# Changing a minibinder against an Actinomycetes DUF1949 domain-containing protein

The target is a DUF1949 domain-containing protein from Actinomycetes.

Target sequence: MPDLTLRGGVGSRVSAEIDVKRSRFLCRIVRVDTEDAARAAIDAARVEHWGARHHCSAFMVGPSGTPDQVRRSNDDGEPSGTAGRPMLEALAGRGLVDCVAVVTRYFGGTLLGAGGLVRAYSDAVLTTIDLAESRGLLVARERRELFRLALSHADAGRIEAELRQRGVLILGTTYGENAVLSIAGDDAEKLGAIVAQVTAGATELEAIGHEWVDVERESHP

Starting binder sequence: SVEADKEAFIEMAKNAARRMLAADDDDDDGEELIIRAVIEDPPANTTLPGEAVLHKSGGKVTISFKFITIINGVESTETRTATVQ

Modelled complex:
Amino acid sequence: MPDLTLRGGVGSRVSAEIDVKRSRFLCRIVRVDTEDAARAAIDAARVEHWGARHHCSAFMVGPSGTPDQVRRSNDDGEPSGTAGRPMLEALAGRGLVDCVAVVTRYFGGTLLGAGGLVRAYSDAVLTTIDLAESRGLLVARERRELFRLALSHADAGRIEAELRQRGVLILGTTYGENAVLSIAGDDAEKLGAIVAQVTAGATELEAIGHEWVDVERESHP
Amino acid sequence: SVEADKEAFIEMAKNAARRMLAADDDDDDGEELIIRAVIEDPPANTTLPGEAVLHKSGGKVTISFKFITIINGVESTETRTATVQ
């Protein structure tokens, strides 16, 4: 299951409101890249909706399945486990990362009970995610492997041109004793084979790490 | 476009209706959910946030939509309905 996030980078957002038994649940989801940014978005919602009793939240920062991912939730005065956890489960179930959901609730006079609250908070987040998806605002987060390729100055221009023609992503070139190409891709074996063909085996890729990037989702006609 | 925005909202509301049908099998006819999309930076010519009223009865959800479009200060209203089973 791919990780998804909001298009447009940090600070991008989408909102929806649901009314359940006259209570209003205003949900905002904000793209964030740190725990501090997530907490700032929660605080902003408190300031904007200072008259509401509850600003419940859940956030996911970092790639799924990594030990560095931060997951947090907060019931903010709702009964324990009725708001933050359902919101976090909604985010996780839809594969969202690098975002915070904040649900501001205005009490409408009708009690929902614990089960009703769980459903309402979950629905508020799910509806907002559905709106984002329907508006084309969800992108994938993908890991991209990074490489260097050292070339003689005499060969660099030709080899770079041939690699580009074969669809190899070249991020840039650094000139020093050699011309060093920075290359990215998701399949080291495939890249290695292409480089071997283009260089006639004269040099090889050096793996130098990875990065996470926003990638457009393919759609069916 | 205005029509694409309406279709996106309709699709979102249908997903919410499917969740209403999946969540509980009791016979609490009359369950109602109201959804409003929030537009934080609306363009000059816009469809205001769609409103959808979802009403569950008899194993189906009837959805009533209200759209308000303002173009050059002129307001128009459109309503639509859908059913999800």

All structures here are computed, and every gain, loss or tie in binding is a prediction rather than a measurement.

## Met12Ala

Met12Ala, in the binder's first helix, raises predicted affinity sharply. Methionine lies against the target's helical residues Thr127, Asp130 and Leu131. Alanine keeps the last two, and the binder's Ala8 gains a contact with target Arg135. The smaller side chain probably lets the helices settle closer together. This mutant becomes the working design.

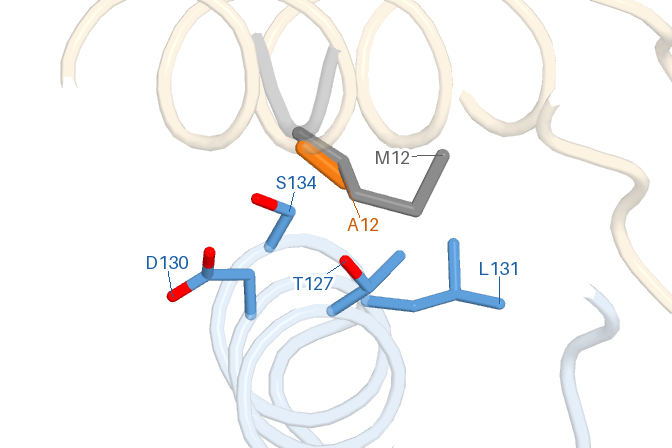
Met12Ala beside target Thr127, Asp130, Leu131 and Ser134, with the old side chain gray, the new one orange and target residues blue. Dashes in these pictures mark polar contacts in a single prediction; the description keeps to bonds found in a majority of the models.

## Ala8Asp/Arg36Leu

With Ala8Asp/Arg36Leu, predicted affinity falls steeply, and the binder cannot be placed reliably. Helical Ala8 normally rests against target Ser134 and Arg135. Arg36, on the binder's first strand, makes a backbone hydrogen bond to target Glu17 and salt bridges to Glu17 and Asp19. Leucine cannot supply that charge, and aspartate may crowd the helix contact; either could be responsible.

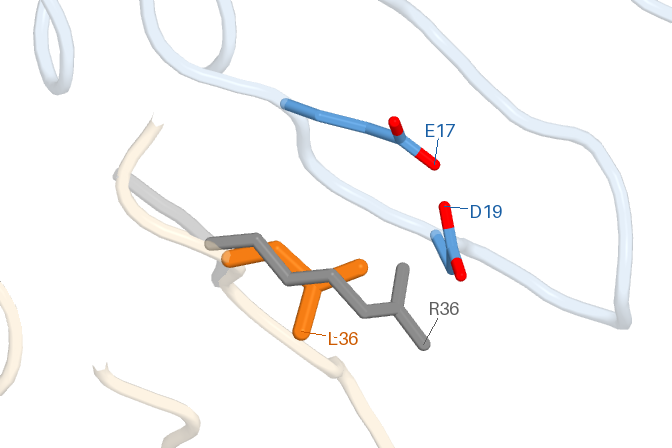
Arg36Leu with target Glu17 and Asp19.

## Glu11Asp/Leu33Met

The Glu11Asp/Leu33Met mutant ranks about level with the working design and is not kept. Helix position 11 only grazes target Ser134 with either acid. On the strand, leucine touches target Ile18, while the longer methionine also reaches Val20 and Asp123. However, the binder's Val38 loses its backbone hydrogen bond to target Ser15, which may offset any gain.

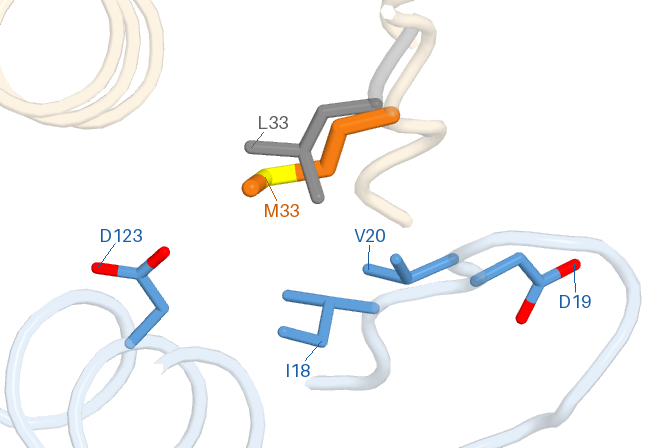
Leu33Met among target Ile18, Asp19, Val20 and Asp123.

## Ala16Lys/Glu31Asp

Ala16Lys/Glu31Asp ranks far lower. The binder's helical Ala16 only brushes target Thr127 and Asp130, whereas lysine forms a salt bridge with Asp123. In the binder's loop, shortening Glu31 to aspartate loses the bridge to target Arg119, leaving a faint contact with Lys21. Lysine may be too bulky between the helices, but this pair cannot separate the two effects.

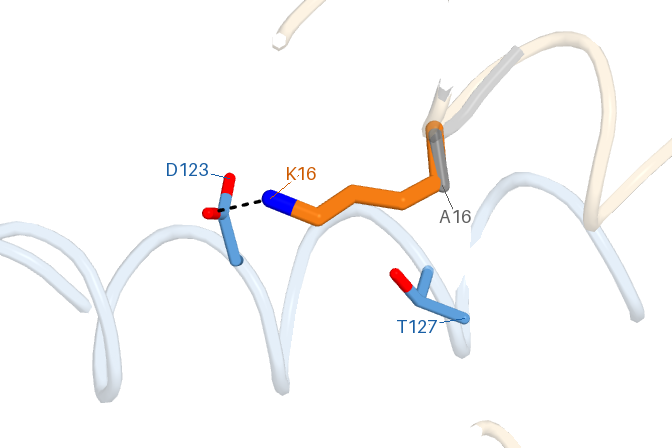
Ala16Lys near target Asp123 and Thr127.

## Ile34Tyr

Predicted affinity falls with Ile34Tyr. Both side chains at this strand position touch target Asp19, and the backbone hydrogen bond to it survives. The binder's Arg36, though, loses its salt bridge to Asp19 while leaning onto Glu17, and binder Asp25 gains a bridge to target Arg119. Isoleucine, whose branched shape favors strands, may support this edge better.

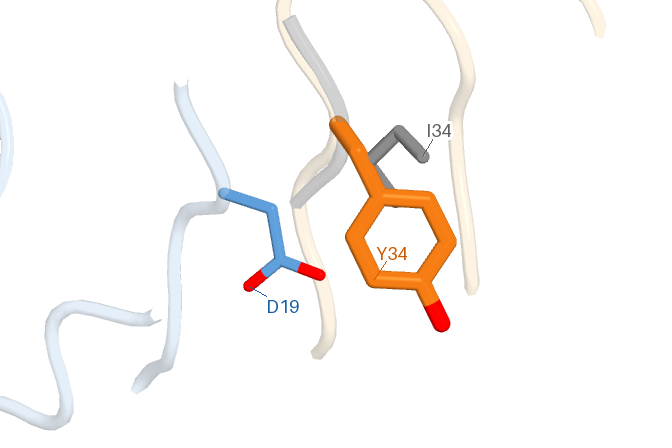
Ile34Tyr beside target Asp19.

## Met20Trp/Arg36Tyr

Met20Trp/Arg36Tyr brings a large fall in predicted affinity. Helix position 20 stays at the fringe of target Arg119. Tyr36 keeps the backbone bond to target Glu17 and lies against it, but both salt bridges disappear, as does the binder's Ile34 side-chain contact with Asp19. Lost charge pairing is a likely cause, although tryptophan may contribute.

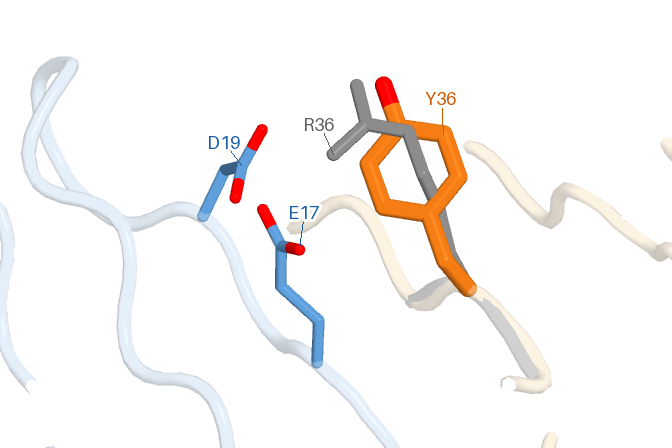
Arg36Tyr facing target Glu17 and Asp19.

## Ala12Asn/Arg19Pro

Ala12Asn/Arg19Pro ranks much lower and yields no dependable model of the complex. The binder's helical Arg19 normally bridges to target Asp123 and Asp130, hydrogen-bonds to Thr127 and lies against Leu126, despite the like charge of target Arg94 nearby. Proline cannot reproduce that network and tends to break helices. Asparagine also adds polar bulk beside target Leu131, so both changes are suspect.

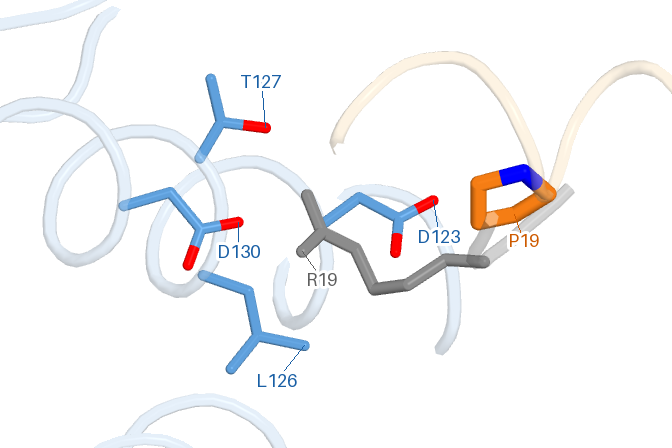
Arg19Pro with target Asp123, Leu126, Thr127 and Asp130.

## Asn15Lys/Leu33Tyr

For Asn15Lys/Leu33Tyr, predicted affinity falls despite added contacts. Lysine keeps the helix's contact with target Asp130 and adds a salt bridge to Glu133. Tyrosine extends position 33 from target Ile18 to Val20 and Asp123, and binder Arg19 no longer sits close to target Arg94. These contacts do not explain the loss.

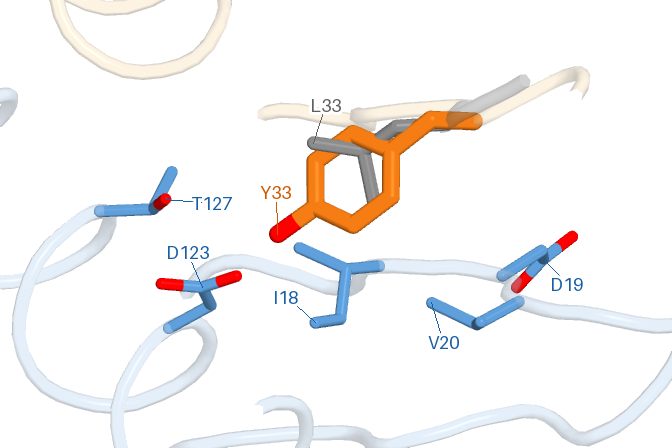
Leu33Tyr among target Ile18, Asp19, Val20, Asp123 and Thr127.

## Glu11Leu/Ala23Leu

Glu11Leu/Ala23Leu leaves predicted affinity essentially unchanged. Both helix positions go from light to fuller contact, Leu11 with target Ser134 and Leu23 with target Arg119. These polar partners at the rim probably offer little reward for hydrophobic surface, and the pair is not carried forward.

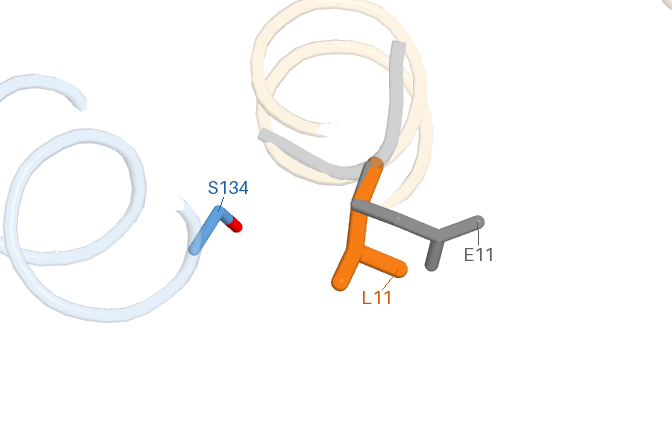
Glu11Leu next to target Ser134.

## Ile35Glu

Ile35Glu sends predicted affinity far down, leaving the binder's placement uncertain. Isoleucine reaches from the binder's strand to Thr127 on the target's helix. Glutamate would probably bury a charge where strand and helix meet, a costly substitute for a hydrophobic side chain.

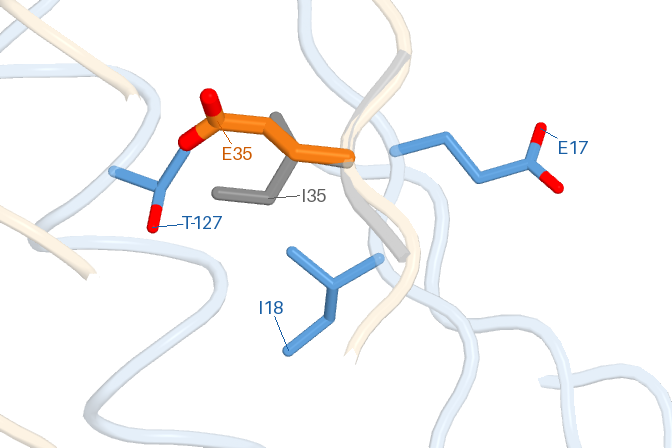
Ile35Glu near target Glu17, Ile18 and Thr127.

## Glu31Gln

The ranking holds about steady with Glu31Gln, so the working design stays. Neutral glutamine gives up the loop's salt bridge to target Arg119 and finds no lasting partner. The binder's Asp25 pairs with Arg119 instead, which may compensate. Losing the Glu31 bridge therefore seems insufficient to explain the Ala16Lys/Glu31Asp result.

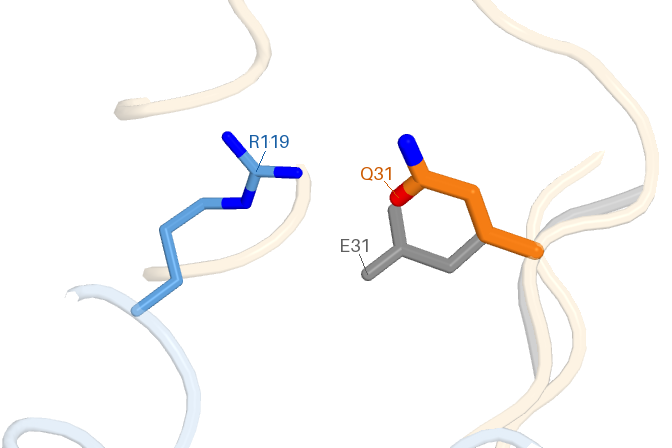
Glu31Gln with target Arg119.

## Arg19Tyr

Arg19Tyr ranks far below the working design. Tyrosine still touches target Asp123 and Leu126, but the salt bridges to Asp123 and Asp130 and the hydrogen bond to Thr127 are gone. Filling the space is evidently not enough; this acidic patch seems to need arginine's charge and hydrogen-bond donors.

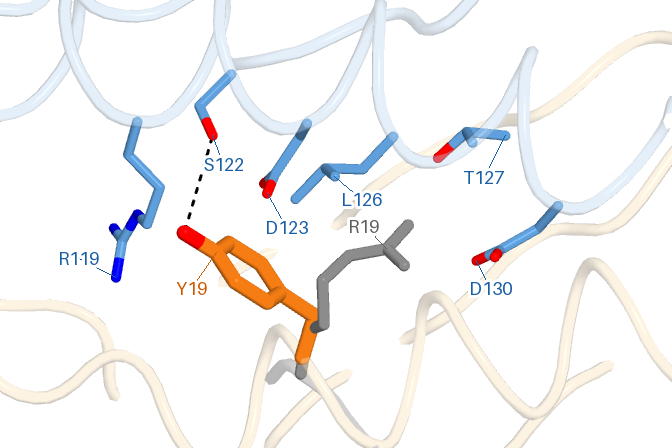
Arg19Tyr against the target helix bearing Asp123, Leu126, Thr127 and Asp130.

## Arg19Trp

Predicted affinity falls heavily with Arg19Trp, and no trustworthy arrangement of the two proteins emerges. Tryptophan is rigid, bulky and uncharged, so it cannot replace the bridges to target Asp123 and Asp130. As with tyrosine, the loss of that polar network is the likely reason.

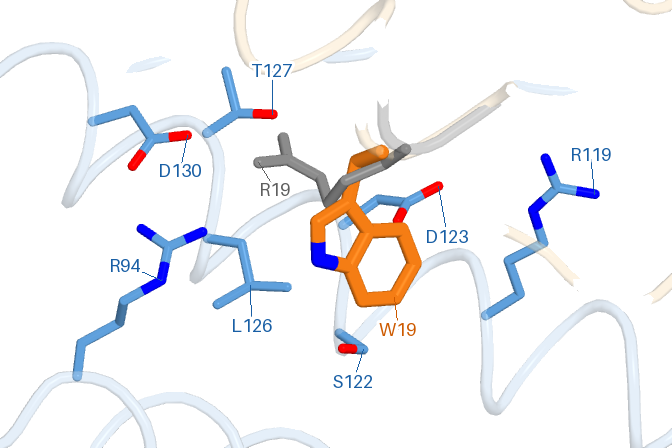
Arg19Trp with target Arg94, Asp123, Leu126, Thr127 and Asp130.

## Arg36Asp

The Arg36Asp mutant ranks much lower, with no reliable docking. Where arginine pairs with target Glu17 and Asp19, aspartate would present a third negative charge. Repulsion probably compounds the loss of the salt bridges.

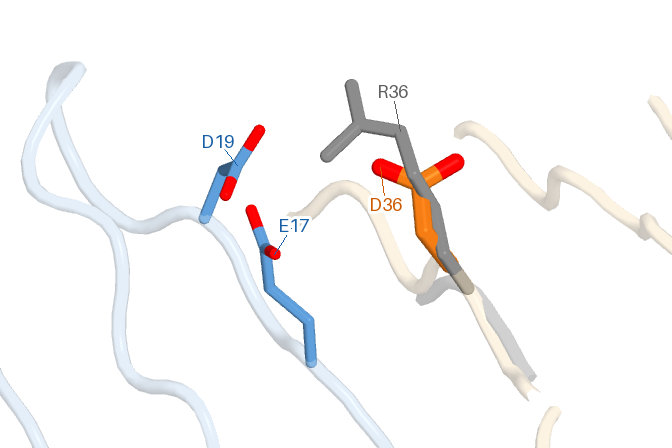
Arg36Asp opposite target Glu17 and Asp19.

## Ile34Asn

Ile34Asn lowers predicted affinity. Asparagine preserves both the backbone hydrogen bond and the contact with target Asp19, so the contacts offer no explanation. Since a large aromatic and a small polar residue both do worse here, isoleucine's branched, strand-favoring shape may be what counts.

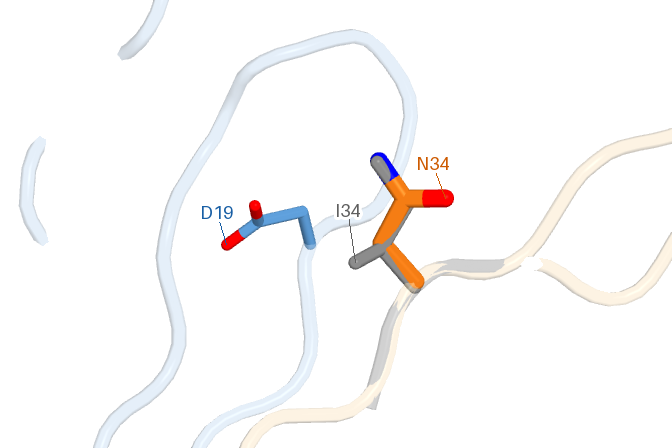
Ile34Asn alongside target Asp19.

## Arg36Asn

With Arg36Asn, the fall in predicted affinity is large. The backbone hydrogen bond to target Glu17 remains, but the short, neutral side chain bridges to neither Glu17 nor Asp19. This single change suggests that backbone pairing is insufficient without the positive charge, consistent with the leucine, tyrosine and aspartate mutants.

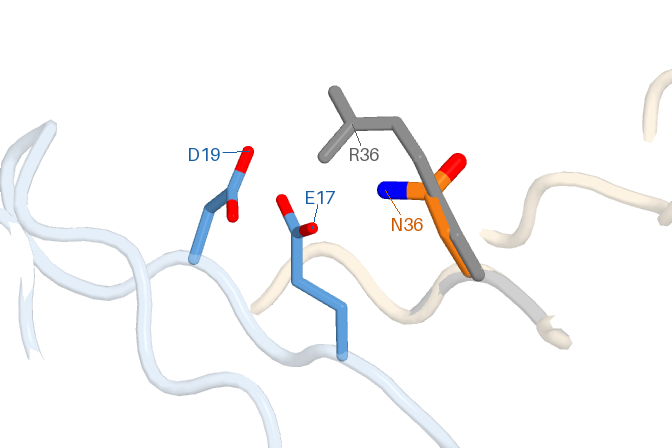
Arg36Asn with target Glu17 and Asp19.

## Leu33Met/Pro43Ala

Predicted affinity rises with Leu33Met/Pro43Ala, which becomes the working design. Methionine again adds target Val20 and Asp123 to leucine's Ile18 contact, while loop position 43 has no steady target contact before or after. Binder Ala37 gains a contact with target Ala16, and binder Ile39 with target Arg135. Binder Arg19 is no longer close to target Arg94, and binder Val38 loses both its contact and its backbone bond with target Ser15.

Alanine may let the loop relax and the strand reseat. Neither change is tested alone, however, and Leu33Met gives no gain alongside Glu11Asp, so the credit belongs to the pair.

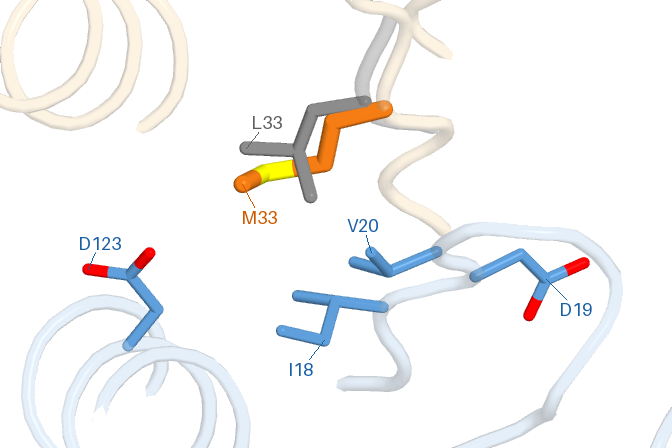
Leu33Met with target Ile18, Asp19, Val20 and Asp123.

## The final design

The best design overall carries Met12Ala/Leu33Met/Pro43Ala. It ranks far higher than the starting binder, and its interface is predicted with confidence.

Final binder sequence: SVEADKEAFIEAAKNAARRMLAADDDDDDGEEMIIRAVIEDPAANTTLPGEAVLHKSGGKVTISFKFITIINGVESTETRTATVQ

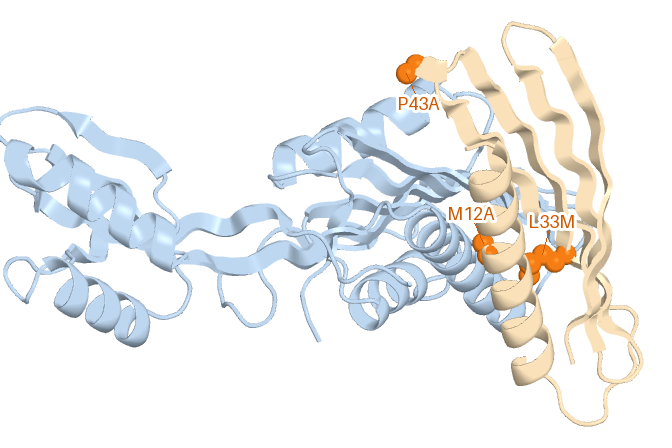
The whole final complex, with the target pale blue, the binder pale orange and the side chains that differ from the start as orange spheres.

## What this target wants from a binder

The predictions favor a binder that lays a helix against the target's helix and pairs a strand with the target's strand, each anchored by an arginine. Binder Arg19 engages target Asp123, Thr127 and Asp130, while binder Arg36 engages target Glu17 and Asp19. Every mutant replacing either ranks far lower.

On the binder's helix, position 12 favors a small side chain facing target Asp130 and Leu131. Keeping alanine at 8 and 16 is prudent, although the evidence there comes from paired changes. On the strand, the predictions favor isoleucine at 34 and at 35, with methionine at 33 helping in combination with Ala43. Glu31 appears replaceable, and leucines at 11 and 23 together bring no predicted gain.

The changes to avoid are neutral or acidic replacements for the two arginines, an acid at 35, and bulk at 12. Extra contacts or a new salt bridge do not in themselves ensure higher predicted affinity.